Researcher: What is the target, and where does the binder sit on it?

Modeller: It is the kinetochore protein Spc24, possibly just one domain, from an alga of the Closterium peracerosum-strigosum-littorale complex. The site is a long, almost entirely helical surface mixing hydrophobic and polar side chains.

Researcher: The target sequence is: MSTSTSAVIAATSDAYEQSVAILTRLTGKWGRMEEEEANVRRAAEASKRLVDILAEREQAMASLIDRSQQVVSDMRERVGELQRDLQEDAERLEEVNEQKREEQVEIDALLEKVKAYQARIDHLVRKQGELQVKRGKLEADADFRTTKIRKELILFSGFTSIRLDLDVQDRFVGTMAHPSGSPELARPLDFDVADASTTTATAYQLWDML

The starting minibinder, 74 residues long, is: DDDEEKEELKEKLKNYLKIYRREADKIVDQMEEVEESDDDDEEDKEKKLEHLAELNIVLVLRFLNNLKQIEEAA

The two are predicted to dock like this:
Amino acid sequence: MSTSTSAVIAATSDAYEQSVAILTRLTGKWGRMEEEEANVRRAAEASKRLVDILAEREQAMASLIDRSQQVVSDMRERVGELQRDLQEDAERLEEVNEQKREEQVEIDALLEKVKAYQARIDHLVRKQGELQVKRGKLEADADFRTTKIRKELILFSGFTSIRLDLDVQDRFVGTMAHPSGSPELARPLDFDVADASTTTATAYQLWDML
Amino acid sequence: DDDEEKEELKEKLKNYLKIYRREADKIVDQMEEVEESDDDDEEDKEKKLEHLAELNIVLVLRFLNNLKQIEEAA
Repeated sequence: MSTSTSAVIAATSDAYEQSVAILTRLTGKWGRMEEEEANVRRAAEASKRLVDILAEREQAMASLIDRSQQVVSDMRERVGELQRDLQEDAERLEEVNEQKREEQVEIDALLEKVKAYQARIDHLVRKQGELQVKRGKLEADADFRTTKIRKELILFSGFTSIRLDLDVQDRFVGTMAHPSGSPELARPLDFDVADASTTTATAYQLWDML
Repeated sequence: DDDEEKEELKEKLKNYLKIYRREADKIVDQMEEVEESDDDDEEDKEKKLEHLAELNIVLVLRFLNNLKQIEEAA
């Protein structure tokens, strides 16, 4: 399009130069033709204005194209910058998401440990309760047997006049009161009861003293 | 005679010049109307001005051919 315009401008200029040359030759042959010369000058001026306007518009269009090309180049550069920024942000976001995933795995592991500890605590509390019941039963059984034994010893002491030293372990130690009630006539008792093979003999021995 | 033929050629030249001037003025007027138009975008203006340039070169070439014929006859 602009190449065609340049060719039209050149051809127009060439045609004017030829026309002027012919008129100059004719004016020389026929003498001065003042009105005709003025008409040619005015027409030449009009055609020159058209050529000048086309040249000015061609130059303005070329300048606009250059500015437009610069704007497009600047916009492409800006788009490239924004694309790089978006890529960097996407990479940062992926890094944050990976860190969140790792932290969630750790949190889930800790929650499983808490659940396991809670289950273990519940088991131990239940076991403690079971042992407390067993201990209470054993203590009650021991108290009952101790009380029963004490009552039997009281009756035995009252019936047999035997007073035992209960602080001595593995030995049957005490005194047998004399029927007269005299403390000086009380007979000592000291038997070894740790050996079960002598129990029967010990029992007969005690019975004979009564 | 030579004088009569010469005057006929001069009158013919005068007529060609009147026609050429009139048509050139029309092209300039149209060009100015295109440039001052608010209704057209710049692409449409360029196409119209290119058409006017094509009309102008046709006009100039016709005028040149007429001048050549007059010069040969002279």

What kind of evidence do we have?

Modeller: Every structure and outcome here is computed, with no measurement of binding behind it. The starting design has no reliable placement on the target. Each step alters the running best and is compared with it.

Researcher: What happens with phenylalanine in place of Tyr20, in the binder's first helix?

Modeller: Predicted affinity is higher. The binder now takes a defined position, with Phe20 against the target's Tyr16 and Ala43. Only a hydroxyl is removed, so this patch probably prefers a ring with no polar group to bury. This becomes the running best.

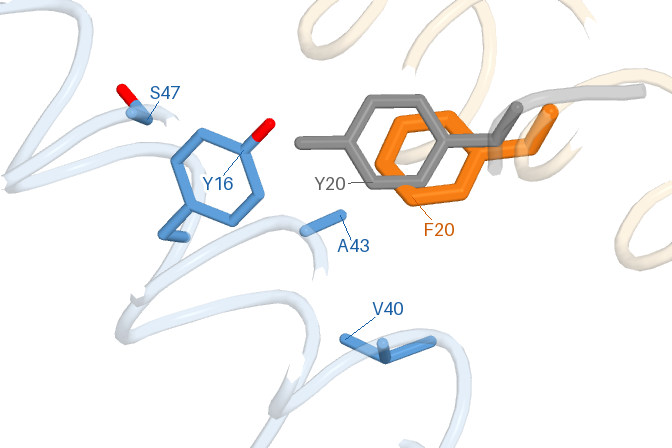
Phenylalanine in place of Tyr20, with the old side chain gray, the new one orange, and target residues Tyr16, Val40, Ala43 and Ser47 blue. Here and below, any dashes link polar atoms that lie close in one sampled model; only those that persist from model to model count as bonds in the text.

Researcher: How about serine in place of Lys10 and alanine in place of Leu67?

Modeller: That pair is computed to be strongly unfavorable. In the running best, Lys10 on the first helix lies against target Trp30, and Leu67 on the second covers target Ser19, Ile22 and Leu23. Shortening both plausibly strips away nonpolar contact, and the binder's placement becomes uncertain. Neither is kept.

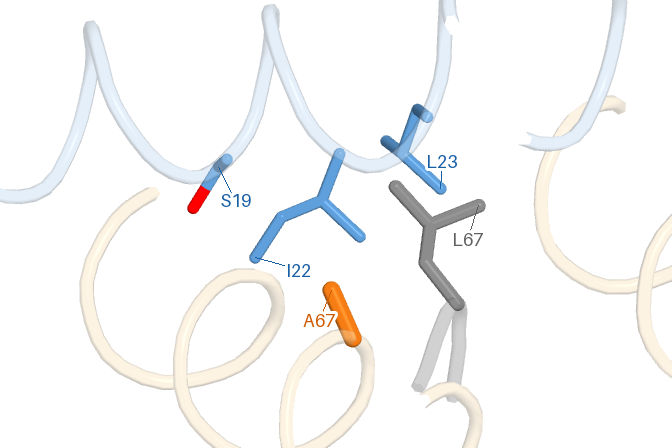
Alanine in place of Leu67, with target Ser19, Ile22 and Leu23.

Researcher: And methionine in place of Leu17, with histidine in place of Leu64?

Modeller: Predicted affinity is lower, so both leucines stay. Leu17 rests on target Glu36, and Leu64 on target Ala15 and Gln18. The variant has no dependable binding geometry. A polar histidine ring may fit poorly over the alanine, but the methionine could also be responsible.

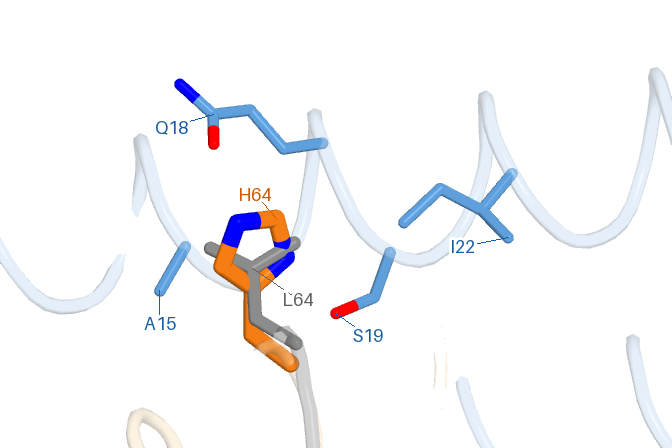
Histidine in place of Leu64, with target Ala15, Gln18, Ser19 and Ile22.

Researcher: What of isoleucine in place of Glu46 and lysine in place of Ile57, both in the second helix?

Modeller: Together they are computed to be favorable, and both are carried forward. Glu46 forms a salt bridge with target Arg57, whereas Ile46 packs against target Arg57, Glu58 and Met61. Lys57 keeps the isoleucine's contacts with target Val8 and Ala11 but loses Thr12. Elsewhere, binder Glu50 gains a hydrogen bond to target Thr5, although like charges approach: binder Lys45 to target Arg57, and binder Glu50 to target Glu58. The new packing may outweigh those costs, but neither substitution can be credited alone.

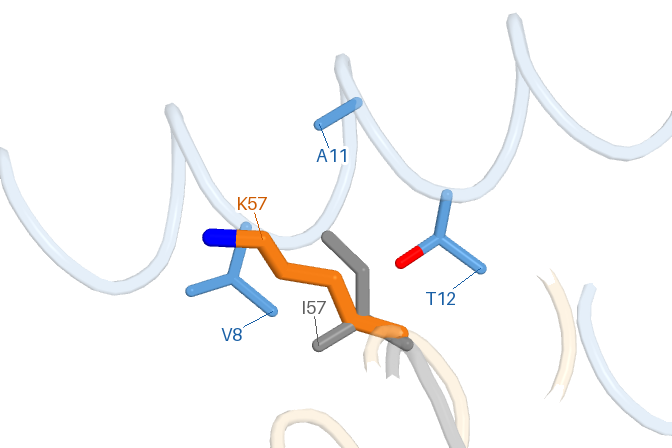
Lysine in place of Ile57, with target Val8, Ala11 and Thr12.

Researcher: What does glutamine in place of Asn56 do, midway along that helix?

Modeller: Predicted affinity is essentially unchanged. Asn56 hydrogen-bonds to target Tyr16 and Ser47. The longer glutamine bonds to Ser47 and leans on it, but gives up the Tyr16 bond, while binder Phe20 loses a contact with target Val40. The running best keeps asparagine.

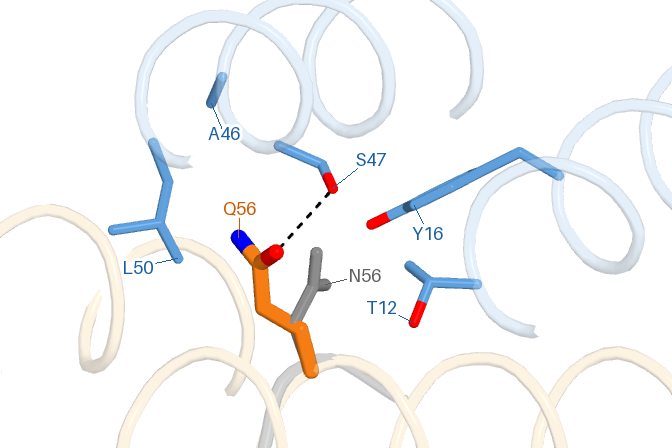
Glutamine in place of Asn56, with target Tyr16, Ser47 and Leu50.

Researcher: Suppose the first helix has lysine in place of Leu17 and tyrosine in place of Glu32?

Modeller: Then predicted affinity is much lower, and the pair is dropped. Leu17 touches target Glu36, and Glu32 makes a salt bridge with target Arg49, which neutral tyrosine cannot replace. That loss may matter, but the variant cannot be placed reliably, and the lysine's part is unknown.

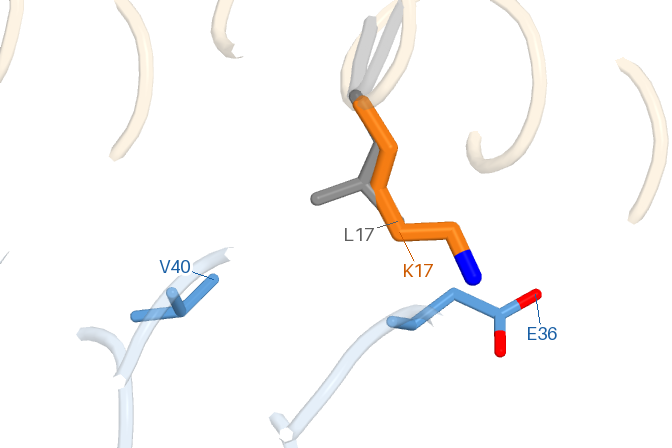
Lysine in place of Leu17, overlaid on the earlier design's pose, with target Glu36 and Val40.

Researcher: How do tyrosine in place of Glu35 and serine in place of Leu64 fare?

Modeller: They are computed to be very unfavorable and are not retained. Glu35, in the first helix, lies against target Ile53, while Leu64 covers target Ala15 and Gln18. No clear binding arrangement survives. Both steps that put a polar residue at binder position 64 lose ground, suggesting a need for hydrophobic bulk, though each includes another substitution.

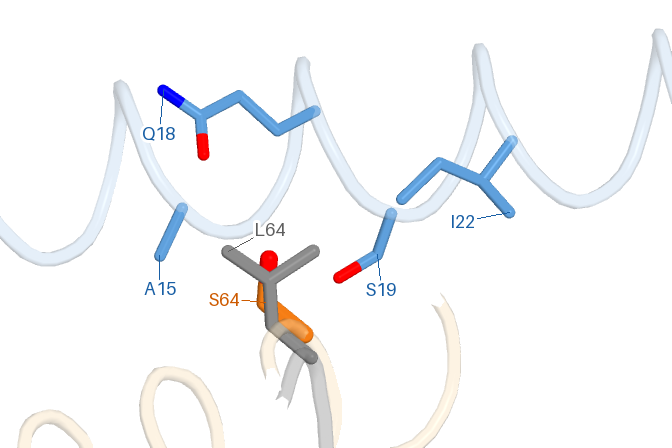
Serine in place of Leu64, with target Ala15, Gln18, Ser19 and Ile22.

Researcher: And tyrosine in place of Leu67, by itself?

Modeller: Predicted affinity is far lower, so leucine remains. Its fit against target Ser19, Ile22 and Leu23 gives way to an uncertain placement of the whole binder. I infer that the large, hydroxyl-bearing ring does not suit a space shaped for leucine.

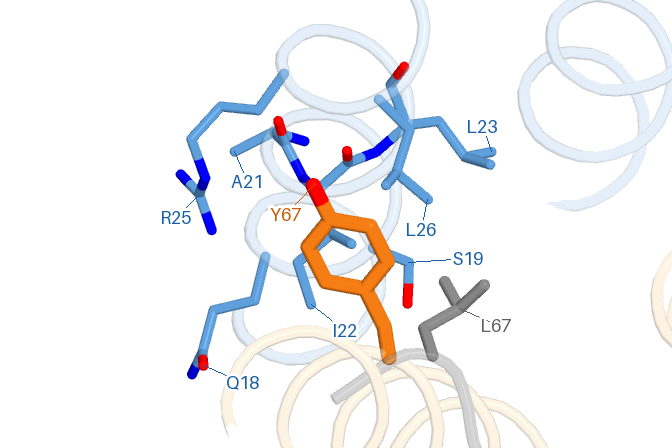
Tyrosine in place of Leu67, overlaid on the earlier design's pose, with target Ser19, Ile22, Leu23 and Leu26.

Researcher: What about tryptophan in place of Glu50, in the second helix?

Modeller: It is computed to be about neutral. Glu50 hydrogen-bonds to target Thr5 and touches Leu54, but sits near the negative charge of target Glu58. Tryptophan instead lies against target Thr5 and Val8. Relief from repulsion and new packing may just offset the lost contacts. It is not adopted.

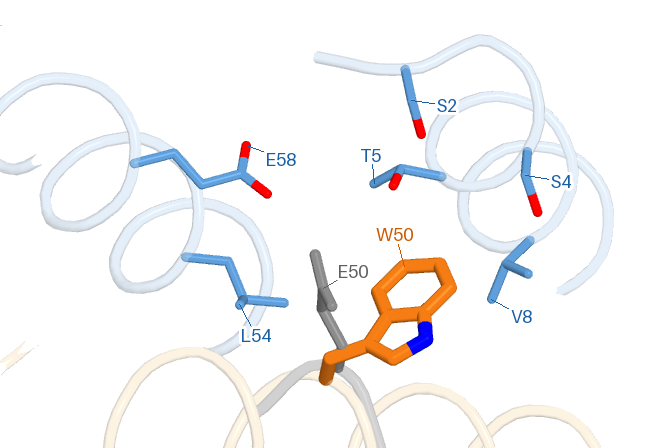
Tryptophan in place of Glu50, with target Thr5, Val8, Leu54 and Glu58.

Researcher: And glutamine in place of Lys68, toward that helix's end?

Modeller: Predicted affinity hardly moves. Either side chain only grazes target Gln18 and Ile22, so there is probably little to gain or lose in the exchange. Lys68 stays.

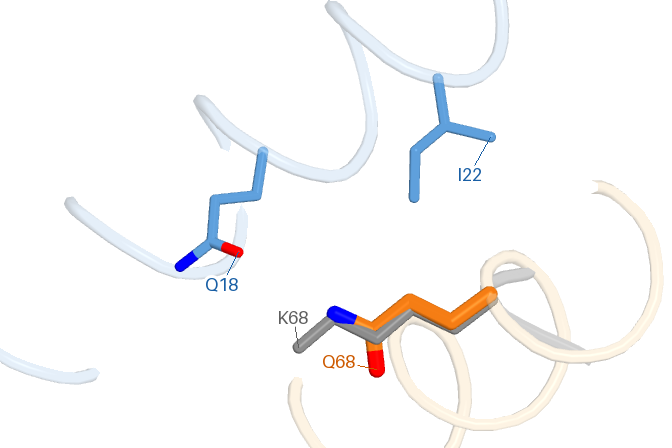
Glutamine in place of Lys68, with target Gln18 and Ile22.

Researcher: What comes of glutamine in place of Glu50 with leucine in place of Ala53?

Modeller: Predicted affinity is higher, and both enter the running best. Ala53 scarcely reaches target Val8, Thr12 and Leu50, whereas Leu53 settles against target Ile9, Leu50 and Leu54. Gln50 still touches target Leu54, losing the Thr5 hydrogen bond but also the like charge beside Glu58. Binder Glu54 gains contact with target Val8. Filling a hydrophobic gap and removing repulsion could both contribute.

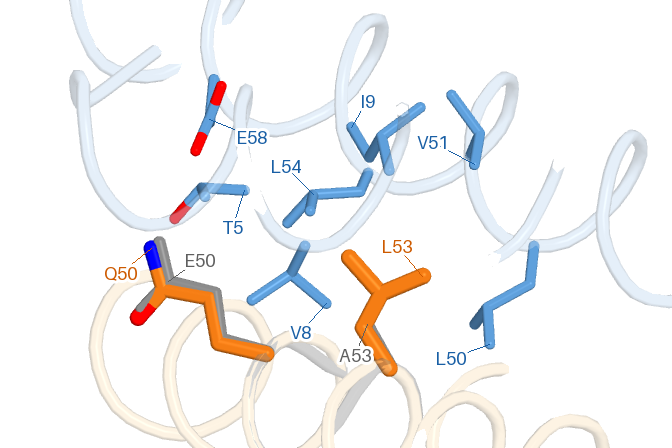
Leucine in place of Ala53 and glutamine in place of Glu50, with target Val8, Ile9, Leu50, Leu54 and Glu58.

Researcher: How does tyrosine in place of Phe63, also in the second helix, compare?

Modeller: It is computed to be highly unfavorable and is discarded. Phe63 sits against target Ser19 and Val40, and with tyrosine the binder has no trustworthy position. The added hydroxyl probably crowds the interface or is buried without a hydrogen-bond partner, echoing the preference at binder position 20.

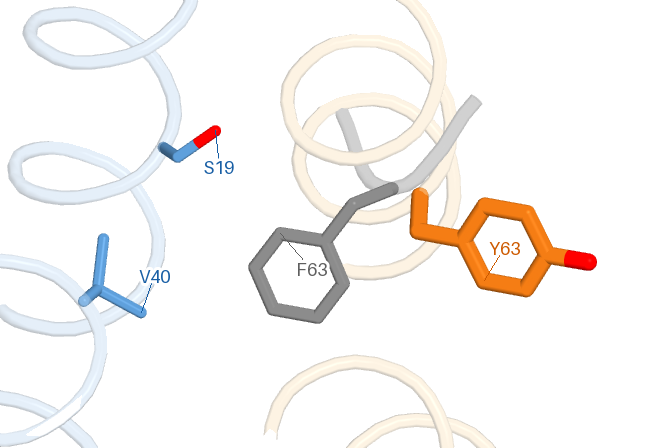
Tyrosine in place of Phe63, overlaid on the earlier design's pose, with target Ser19 and Val40.

Researcher: What about phenylalanine in place of Met31 and isoleucine in place of Leu67?

Modeller: Predicted affinity is lower, and neither is kept. In the first helix, Phe31 retains methionine's contact with target Leu50 and adds Ile53. Ile67 holds target Ser19 and Ile22 but loses Leu23, which binder Phe63 now touches. Binder Gln50 and Lys68 gain hydrogen bonds to target Glu58 and Gln18, respectively. With these gains, the contacts do not readily explain the result.

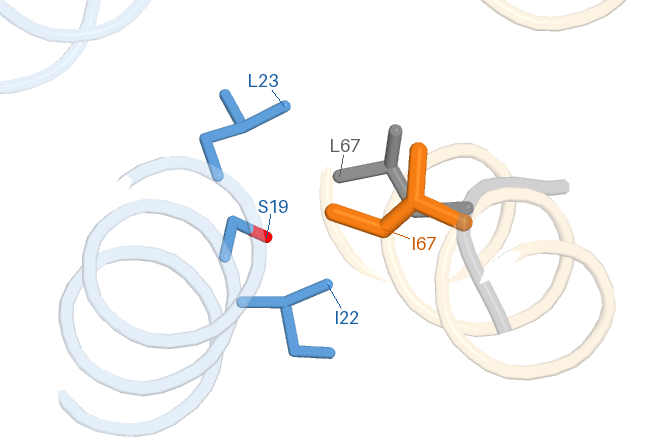
Isoleucine in place of Leu67, with target Ser19, Ile22 and Leu23.

Researcher: And glutamate in place of Gln50, together with isoleucine in place of Val60?

Modeller: This step gives much lower predicted affinity, so the running best stands. Gln50 touches target Leu54, and Val60 nestles among target Thr12, Ala15 and Tyr16, but the variant's placement is unresolved. Glutamate may restore repulsion with target Glu58. Since earlier designs dock with Glu50, I also suspect crowding by the larger isoleucine, though no step isolates it.

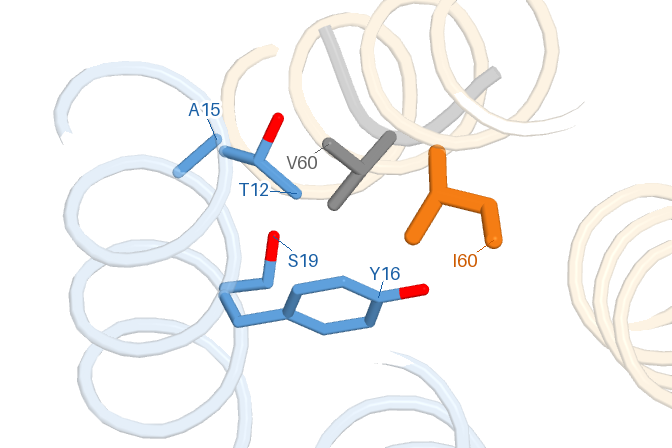
Isoleucine in place of Val60, overlaid on the earlier design's pose, with target Thr12, Ala15, Tyr16 and Ser19.

Researcher: What happens with asparagine in place of Lys6 and serine in place of Leu17, in the first helix?

Modeller: The pair is computed to be favorable and is carried forward. Asn6 lies against target Trp30, as the lysine does. Ser17 keeps leucine's contact with target Glu36 and adds hydrogen bonding to Asn39, including through the backbone. Binder Arg21 now meets target Asn39 and Arg42, and binder Leu52 meets target Leu50. A small hydroxyl-bearing side chain may suit this polar patch, but Asn6 could share the credit.

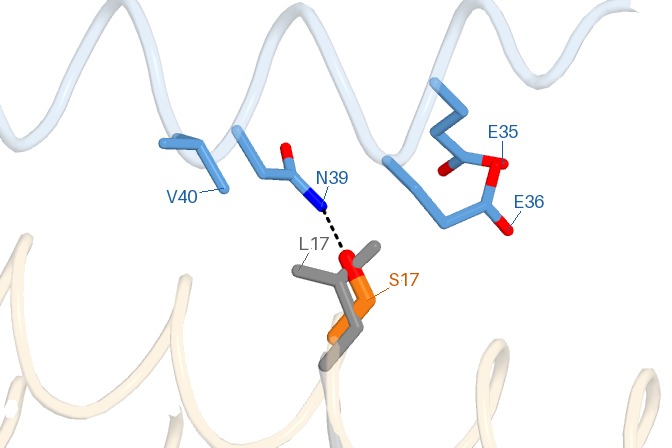
Serine in place of Leu17, with target Glu35, Glu36, Asn39 and Val40.

Researcher: On this background, what does glutamine in place of Asn56 do?

Modeller: Again, predicted affinity is about level. Glutamine keeps the hydrogen bond to target Ser47 and trades the one to Tyr16 for packing against Ser47 and Leu50. Binder Arg21 loses touch with target Arg42, as does binder Leu52 with target Leu50. These changes may roughly cancel, and Asn56 stays.

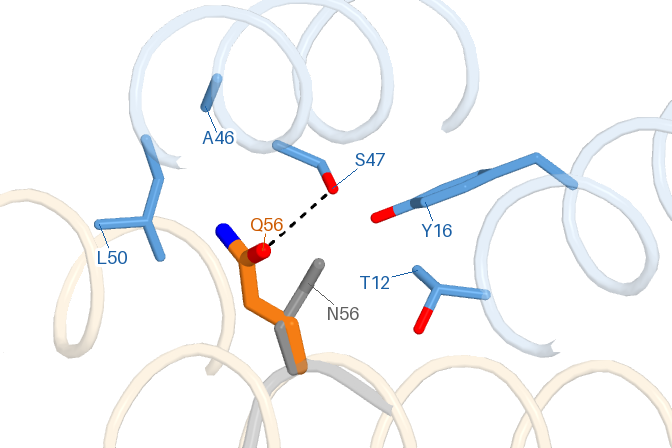
Glutamine in place of Asn56, with target Tyr16, Ser47 and Leu50.

Researcher: And glutamine in place of the binder's Glu35?

Modeller: That is computed to make no real difference. Both side chains rest on target Ile53, and glutamine adds a hydrogen bond to target Arg57. Competition from water may leave such a bond worth little. Glu35 is retained.

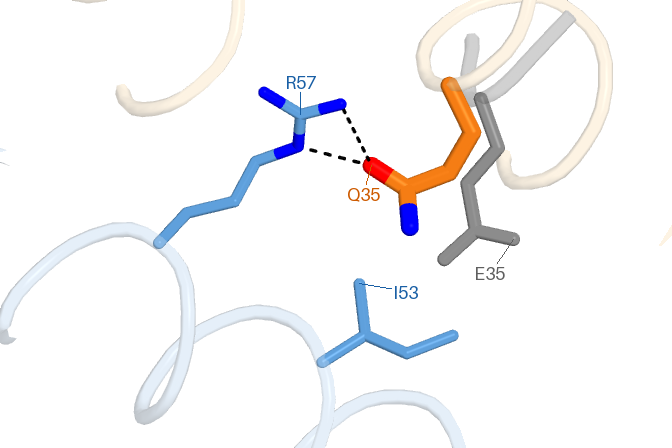
Glutamine in place of Glu35, with target Ile53 and Arg57.

Researcher: Which design is best overall?

Modeller: It is the one carrying Asn6, Ser17, Phe20, Ile46, Gln50, Leu53 and Lys57. Its predicted affinity is far higher than the starting design's, and its interface is modelled with confidence.

Its sequence is: DDDEENEELKEKLKNYSKIFRREADKIVDQMEEVEESDDDDEEDKIKKLQHLLELNKVLVLRFLNNLKQIEEAA

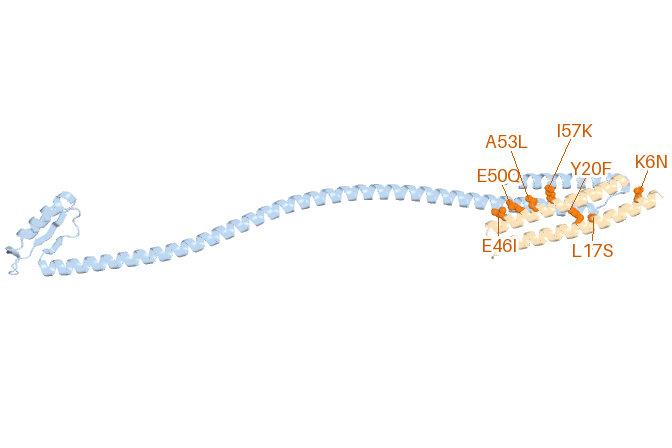
The whole final complex, with the target pale blue, the binder pale orange, and side chains that differ from the start as orange spheres.

Researcher: So what does this target want from a binder?

Modeller: The predictions favor a closely fitted hydrophobic stripe along the binder's second helix. Ile46 lies by target Met61, and Leu53 by target Val8, Ile9 and Leu50. Val60, Phe63, Leu64 and Leu67 continue along the target from Thr12 to Leu23. From the first helix, Phe20 supplies a plain aromatic ring against target Tyr16, Val40 and Ala43.

Around that core, they favor matched polar groups: a small Ser17 by target Asn39, an amide at binder position 56 by target Ser47, neutral Gln50 by target Glu58, and acidic Glu32 and Glu42 opposite target Arg49 and Arg57. Several of these preferences rest on paired substitutions or on contacts alone.

The clearest thing to avoid is tyrosine at binder positions 20, 63 and 67. Paired substitutions also argue, less firmly, against a polar residue at 64, extra bulk at 60, and alanine or isoleucine at 67. In these predictions, an added contact is no guarantee of improvement, and the fit of the hydrophobic side chains appears to matter more.